User: Which surface of this phage protein does my nanobody cover?

Target: MSQLTSLTDFLIASMPKRAMQGFDSQMDEITFIPAQRDIGLGQYRIAVIRYNAVLTWERYPYREHDPKILMTLLMAWLSEDASGLLEETGLESELPEFDIDIIDQDTAIVVVTLPLADALDLIPDKDGPIPFDGQRWRLAAPDIWQADEVTVIPRTEGQA

Starting nanobody: EVQLVESGGGLVQPGGSLRLSCAASRFTDQIAFMYWVRQAPGKGLEWVSDINLLLGTTKYPDSVKGRFTISRDNAKNTLYLQMNSLRPEDTAVYYCAATEYGTYGPRSAGYFRYRGQGTLVTVSS

Structure prediction before any mutation:
């Protein structure tokens, strides 16, 4: 699981469907940062990767959803990054770049580029896909949430 | 209006497998994420898996990663959870759930727009 997945899930959860039609994301220019170390509990960090996240909206409805809201959501997500990897890698100072190209009275092409980083952490797993250091491993799941309570809005007969 | 109905729970021995199903009465195009969550006796809800319906990406906690697989069949409006290598600690009531675009996921606000009644999975000898 990646910071890109965390970011794109956040945007989808925060934006109306109309604004997310035509949305795409990709990792570009992936590089490795050496970071090999024992991180405890039998886990091992073999690397950190750095990449340019490229987010593209081919038909952004700028009159229905202000692009400044998108800009604000991106900065909010960056400021609340719980992983700390952007800070650890020095990427927190590299802010998003926006390109907005209005193509008609209702739509624009929006491209956002920002640097992200992901840790490649290994968990021992005899059936795992990764051979390393004389044993087999799997990748750790970097984002795990657990809720003791979740508010549930029931759908019951009689609601219109 | 979406109603979710889970099925496929039951009693299984440790190491066994089960496949849970979640049938939707009607698919709405406003659903952005679908989830499996579970509740063991005397405990709170625990996230088990989710799927991003726009991008197709799936997520799992370490406790089930490699053993559980979430999937969806759009033609049948059905969400699945394939559970392999089951352990006694997987014993719980399993719920499917869904959230819509623009409503924040459980990480932000902690609520589901739609949730089923649950199906019991018991893993014991």
């Amino acid at each position: 699981m990646s910071q890109l997945t965390s970011l794109t899930d956040f945007l989808i959860a925060s934006m109306p469907k109309r604004a997310m039609q035509g949305f795409d994301s990709q990792m570009d220019e992936i590089t490795f940062i050496p970071a090999q170390r024992d991180i405890g509990l039998g886990q091992y960090r073999i690397a950190v990767i750095r990449y340019n996240a490229v987010l593209t909206w081919e038909r952004y409805p700028y009159r229905e959803h202000d692009p400044k809201i998108l800009m604000t959501l991106l900065m909010a997500w960056l400021s609340e990054d719980a992983s700390g990897l952007l800070e650890e890698t020095g990427l927190e100072s590299e802010l998003p770049e926006f390109d907005i190209d209005i193509i008609d009275q209702d739509t624009a092409i929006v491209v956002v580029t920002l640097p992200l980083a992901d840790a490649l952490d290994l968990i021992p797993d005899k059936d795992g896909p990764i051979p390393f250091d004389g044993q087999r491993w799997r990748l750790a799941a970097p984002d795990i949430w657990q809720a003791d309570e979740v508010t549930v809005i029931p759908r019951t007969e009689g609601q219109a | 209006e979406v109603q979710l109905v889970e099925s496929g729970g039951g009693l299984v021995q440790p190491g066994g497998s089960l496949r849970l199903s979640c049938a939707a009465s009607r698919f709405t195009d406003q659903i952005a994420f679908m989830y499996w969550v579970r509740q063991a006796p005397g405990k709170g809800l625990e996230w088990v898996s989710d799927i991003n319906l726009l991008l197709g990406t799936t997520k799992y906690p370490d406790s089930v990663k490699g053993r559980f697989t979430i999937s969806r069949d759009n033609a049948k409006n059905t969400l699945y959870l394939q559970m392999n290598s089951l352990r006694p600690e997987d014993t719980a009531v399993y719920y499917c759930a869904a959230t819509e675009y623009g409503t924040y996921g459980p990480r932000s606000a902690g609520y589901f727009r739609y949730r089923g009644q649950g199906t019991l999975v018991t893993v014991s000898s």

Advisor: It covers a helical patch near the target's N-terminus and an extended stretch near its C-terminus. Every structure, gain, loss and tie described here is a computational estimate, not a measurement. Numbering runs sequentially along each chain rather than following an antibody scheme. Each round alters the parent sequence, meaning the best nanobody so far.

User: Should Arg113Asn be considered a gain-of-binding variant?

Advisor: Yes, it is predicted to gain binding. In CDR3, arginine only grazes target Ile153 and Arg155, whereas asparagine hydrogen-bonds to the Ile153 backbone. A short, neutral amide probably suits this spot better than a positive charge beside another arginine. The change is kept.

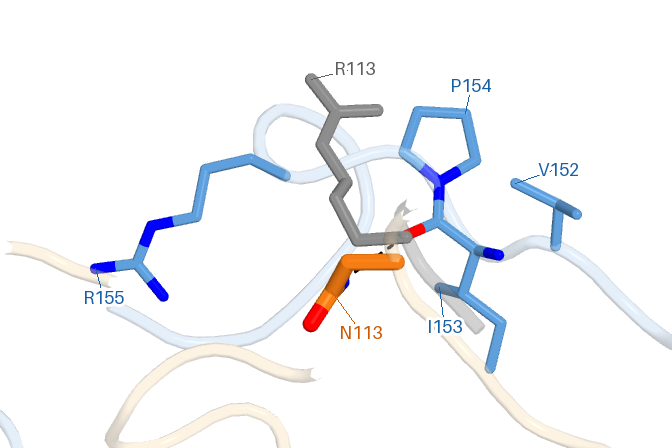
Arg113Asn near target Val152, Ile153 and Arg155, with the old side chain gray, the new one orange and target residues blue. Dashes in these pictures mark polar contacts in a single prediction; the description keeps to bonds found in a majority of the models.

User: Would the nanobody bind better or worse after Thr99Arg?

Advisor: Far worse, the prediction suggests. This CDR3 threonine has no consistent target contact, yet arginine leaves the complex without a reliable arrangement. Lost contacts cannot explain that, though the larger side chain might disturb the loop. Thr99 stays.

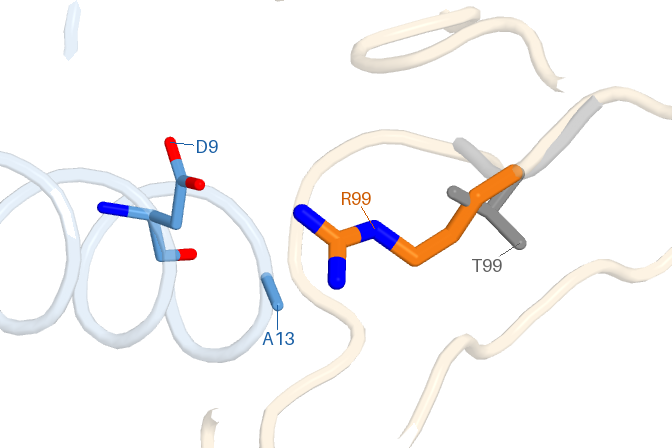
Thr99Arg overlaid on the parent's pose, near target Asp9 and Ala13.

User: Identify the combined impact of Ala32Ser, Tyr104Pro and Gly110Ser on binding strength.

Advisor: Predicted binding strength decreases. In CDR3, Tyr104 rests against target Ser14 and forms a backbone hydrogen bond with Ala13; proline, which lacks an amide hydrogen, merely brushes Ala13. Binder Ser110 trades glycine's backbone bond with target Thr151 for contact with Trp145, while CDR1 position 32 still grazes target Ile12. Binder Lys59 gains contact with target Thr5. The lost bonds may matter, but no single change can be blamed, and none is kept.

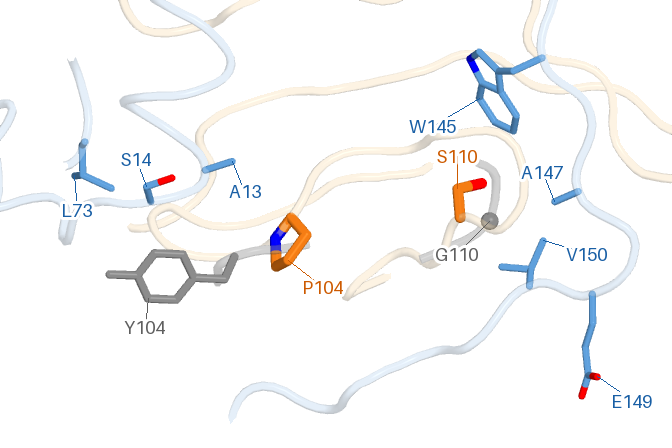
Gly110Ser and Tyr104Pro with target residues including Ala13, Ser14 and Trp145.

User: Does Tyr101Glu count as a gain in binding?

Advisor: No, it is expected to lose a great deal. The CDR3 tyrosine lies against target Ile12, Pro16, Lys17 and Met20, and glutamate yields no dependable placement. This largely nonpolar patch probably favors a ring over a carboxylate, so the parent sequence stands.

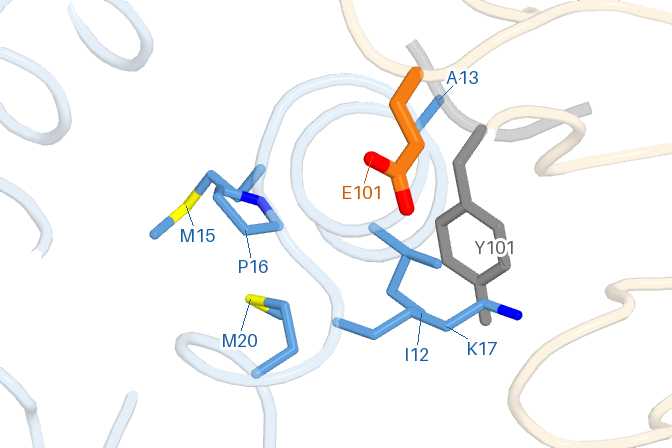
Tyr101Glu among target Ile12, Pro16, Lys17 and Met20.

User: Is binding better or worse with Phe112His?

Advisor: Worse, as modelled. In CDR3, Phe112 nestles against target Trp145 and Val150 while its backbone pairs with Thr151 and Ile153. Histidine holds no steady contact, suggesting that a more polar ring anchors this segment poorly. Phenylalanine stays.

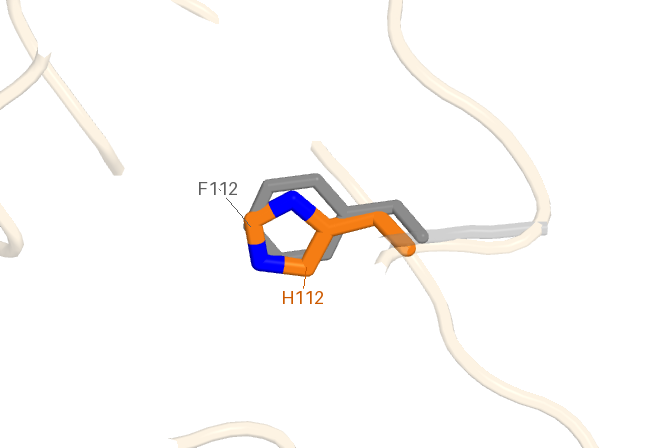
Phe112His, with the parent nanobody overlaid on the variant's pose.

User: What does Asp29Tyr do to binding strength?

Advisor: Computed strength falls sharply. Asp29 in CDR1 holds target Lys17 through a salt bridge and a backbone hydrogen bond. The tyrosine variant cannot be placed with confidence, plausibly because the charge pairing is gone, and is set aside.

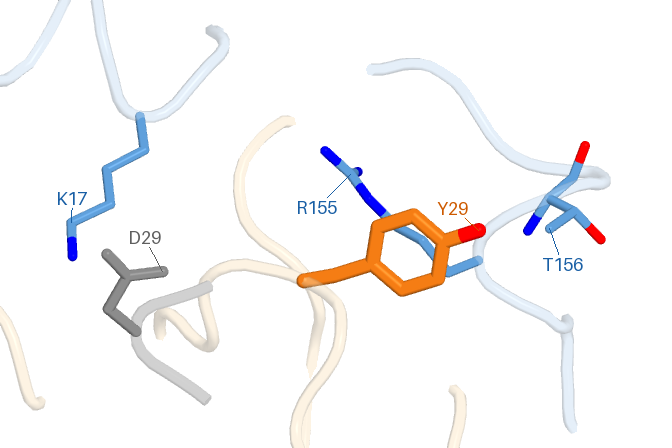
Asp29Tyr overlaid on the parent's pose, near target Lys17, Arg155 and Thr156.

User: Is Thr57Glu a gain-of-binding variant?

Advisor: Yes, a gain is predicted. Threonine in CDR2 hardly reaches target Thr5, while glutamate lies against it and forms a hydrogen bond. The longer reach seems to outweigh both the like charge of nearby target Asp9 and a lost contact between binder Phe33 and target Ala13. Glu57 joins Asn113 in the parent sequence.

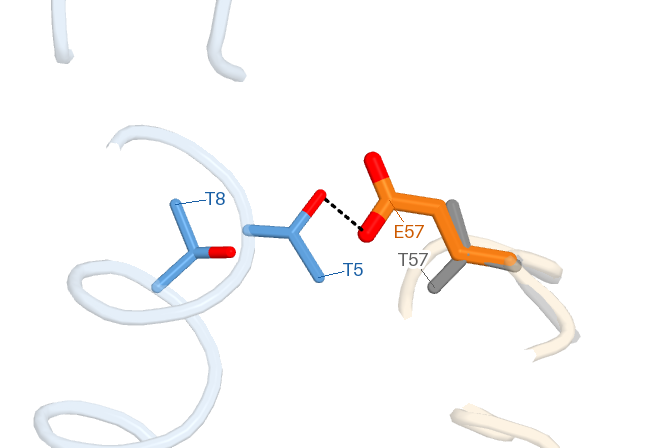
Thr57Glu beside target Thr5 and Thr8.

User: Would Phe33Arg, Lys59Glu and Gly110Gln together make it bind better or worse?

Advisor: Much worse, by prediction. In the parent, CDR1 Phe33 contacts target Asp9 and Ile12, CDR2 Lys59 forms a salt bridge with that aspartate, and Gly110 bonds to the backbone of target Thr151. The variant has no convincing binding mode. Charge reversal beside Asp9 is a plausible cause, but the effects are not separated. All three are dropped.

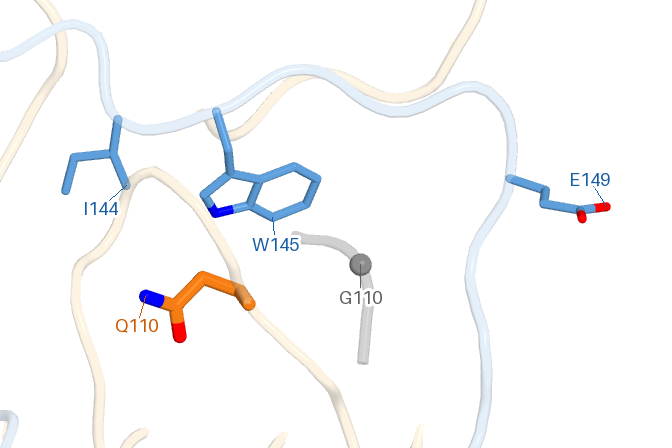
Gly110Gln overlaid on the parent's pose, near target Ile144, Trp145 and Glu149.

User: Identify the impact of Glu100Lys on binding strength.

Advisor: Modelled strength decreases greatly. Glu100 in CDR3 forms a salt bridge with target Arg155, and with lysine no trustworthy complex emerges. Attraction presumably turns into repulsion, so glutamate remains.

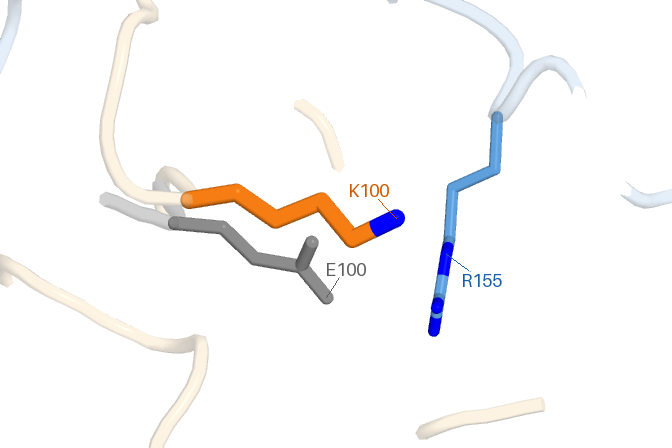
Glu100Lys overlaid on the parent's pose, beside target Arg155.

User: Should Arg107Tyr with Tyr111Phe and Phe112Leu be considered a gain?

Advisor: No, this CDR3 combination is predicted to lose binding. Tyr107 reaches target Phe10, where arginine has no stable partner. However, Phe111 gives up tyrosine's contact with target Thr151 and only skims Ile153, and Leu112 retains none of phenylalanine's contacts. Binder Gln30 also leaves target Lys17, and framework Val37 and Leu45 leave target Trp145. The histidine result makes position 112 a suspect, without proving it. The set is discarded.

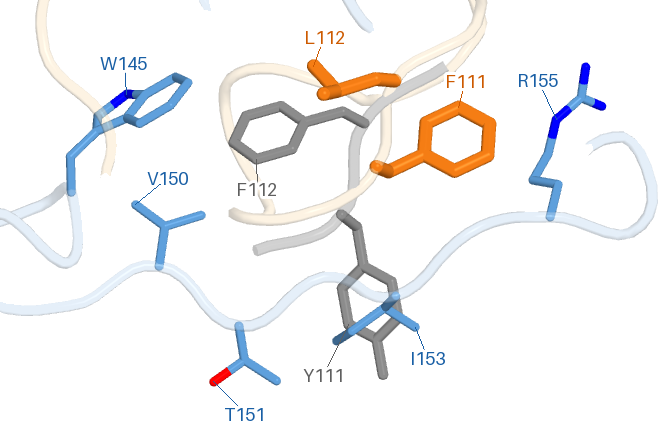
Phe112Leu and Tyr111Phe near target Trp145, Val150, Thr151 and Ile153.

User: Better or worse after Phe112Arg?

Advisor: Far worse, according to the prediction. Phenylalanine's fit against target Trp145 and Val150 gives way to an uncertain placement of the whole nanobody. Alongside histidine and leucine, this suggests a preference for a nonpolar aromatic ring. Phe112 is retained.

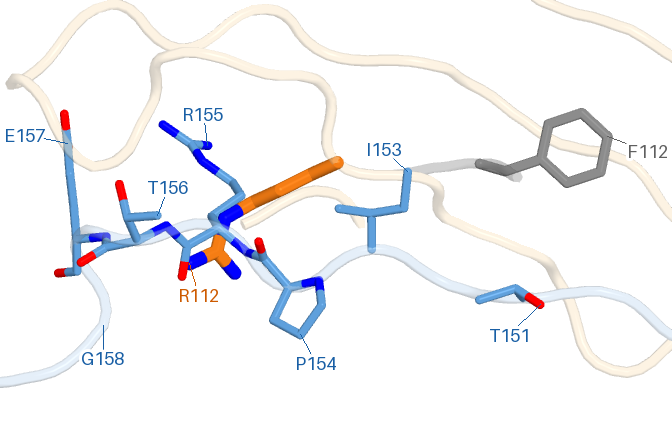
Phe112Arg overlaid on the parent's pose, near target Thr151, Ile153 and Arg155.

User: How do Gly105Val, Arg107Tyr and Tyr111Gln affect binding strength?

Advisor: Predicted strength increases. Gly105 and Arg107 in CDR3 lack lasting contacts, whereas valine meets target Ile153 and tyrosine meets target Trp145. Binder Gln111 still touches Ile153, though it loses target Thr151. Added nonpolar contact may explain the gain, but the credit belongs to the group. All three enter the parent sequence.

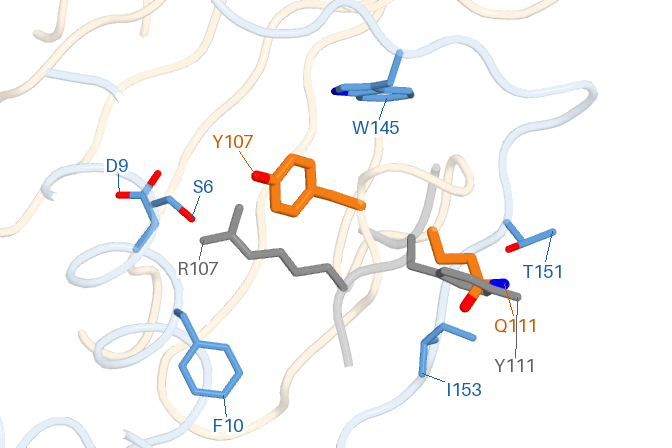
Tyr111Gln and Arg107Tyr with target Phe10, Trp145, Thr151 and Ile153.

User: Does Ser108Thr qualify as a gain-of-binding variant?

Advisor: No, its computed effect is about neutral. Either side chain at this CDR3 position leans on target Trp145, so the extra methyl group apparently adds little. Serine stays.

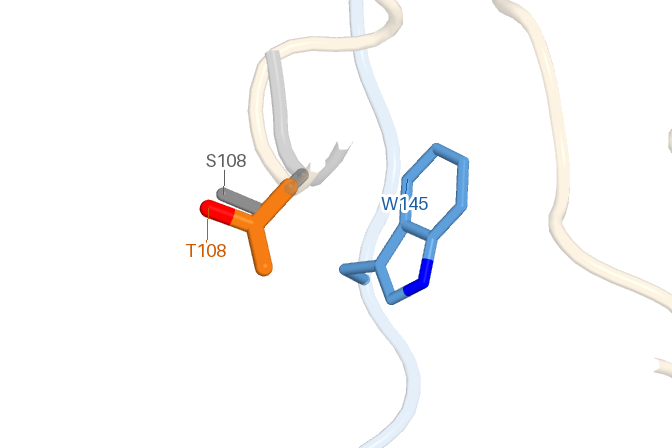
Ser108Thr beside target Trp145.

User: Would it bind better or worse after Gly110Leu?

Advisor: Neither, binding is expected to be similar. Leucine preserves the backbone bond with target Thr151 and adds contact with Trp145, Gln146 and Ala147, while binder Tyr107 gains a hydrogen bond to target Asp9. But binder Val37, Leu45 and Phe112 all lose touch with Trp145. The gains and losses seem to cancel, and glycine remains.

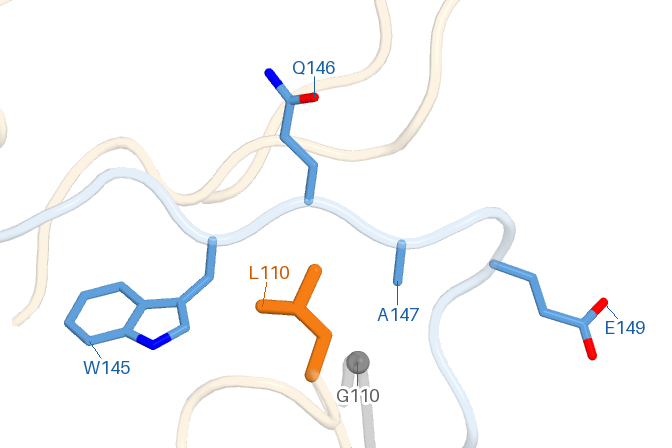
Gly110Leu near target Trp145, Gln146, Ala147 and Glu149.

User: Identify the impact of Ala32Val on binding strength.

Advisor: Modelled strength decreases. Valine presses on target Ile12, which alanine only brushes, and binder Asp29 gains contact with target Lys17. However, binder Gly102 loses its backbone hydrogen bond with Ile12. Extra bulk in CDR1 may nudge CDR3 out of position, so alanine stays.

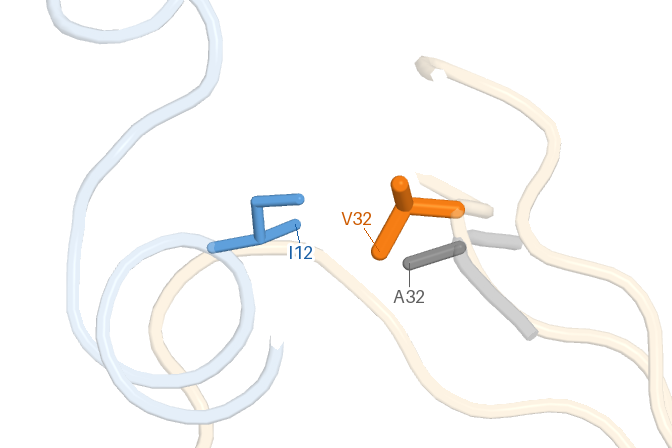
Ala32Val beside target Ile12.

User: Which design comes out best overall?

Advisor: The one carrying Thr57Glu, Gly105Val, Arg107Tyr, Tyr111Gln and Arg113Asn. Its predicted binding is far better than the starting nanobody's, with moderate confidence in the interface.

Its sequence: EVQLVESGGGLVQPGGSLRLSCAASRFTDQIAFMYWVRQAPGKGLEWVSDINLLLGETKYPDSVKGRFTISRDNAKNTLYLQMNSLRPEDTAVYYCAATEYGTYVPYSAGQFNYRGQGTLVTVSS

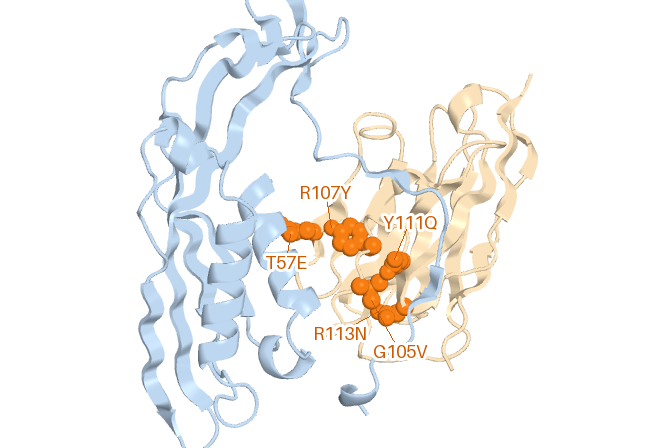
The whole complex, with the target pale blue, the nanobody pale orange and side chains that differ from the start as orange spheres.

User: What does this target want from a binder?

Advisor: The predictions favor two aromatic anchors: binder Tyr101 on the target patch around Ile12 and Met20, and binder Phe112 on target Trp145 and Val150. They also favor acidic side chains at binder positions 29 and 100, facing target Lys17 and Arg155. Hydrogen bonding appears useful from binder Glu57 to target Thr5 and from binder Asn113 to the backbone of target Ile153. The binder's Val105, Tyr107 and Gln111 are favored as a set.

Backbone bonds from binder positions 102 to 104 look worth preserving, as does a small alanine at 32. Threonine at 108 and leucine at 110 are tolerated without clear benefit. The predictions argue against arginine at 99, against removing the acids at 29 and 100, and against putting a charge in place of either aromatic anchor.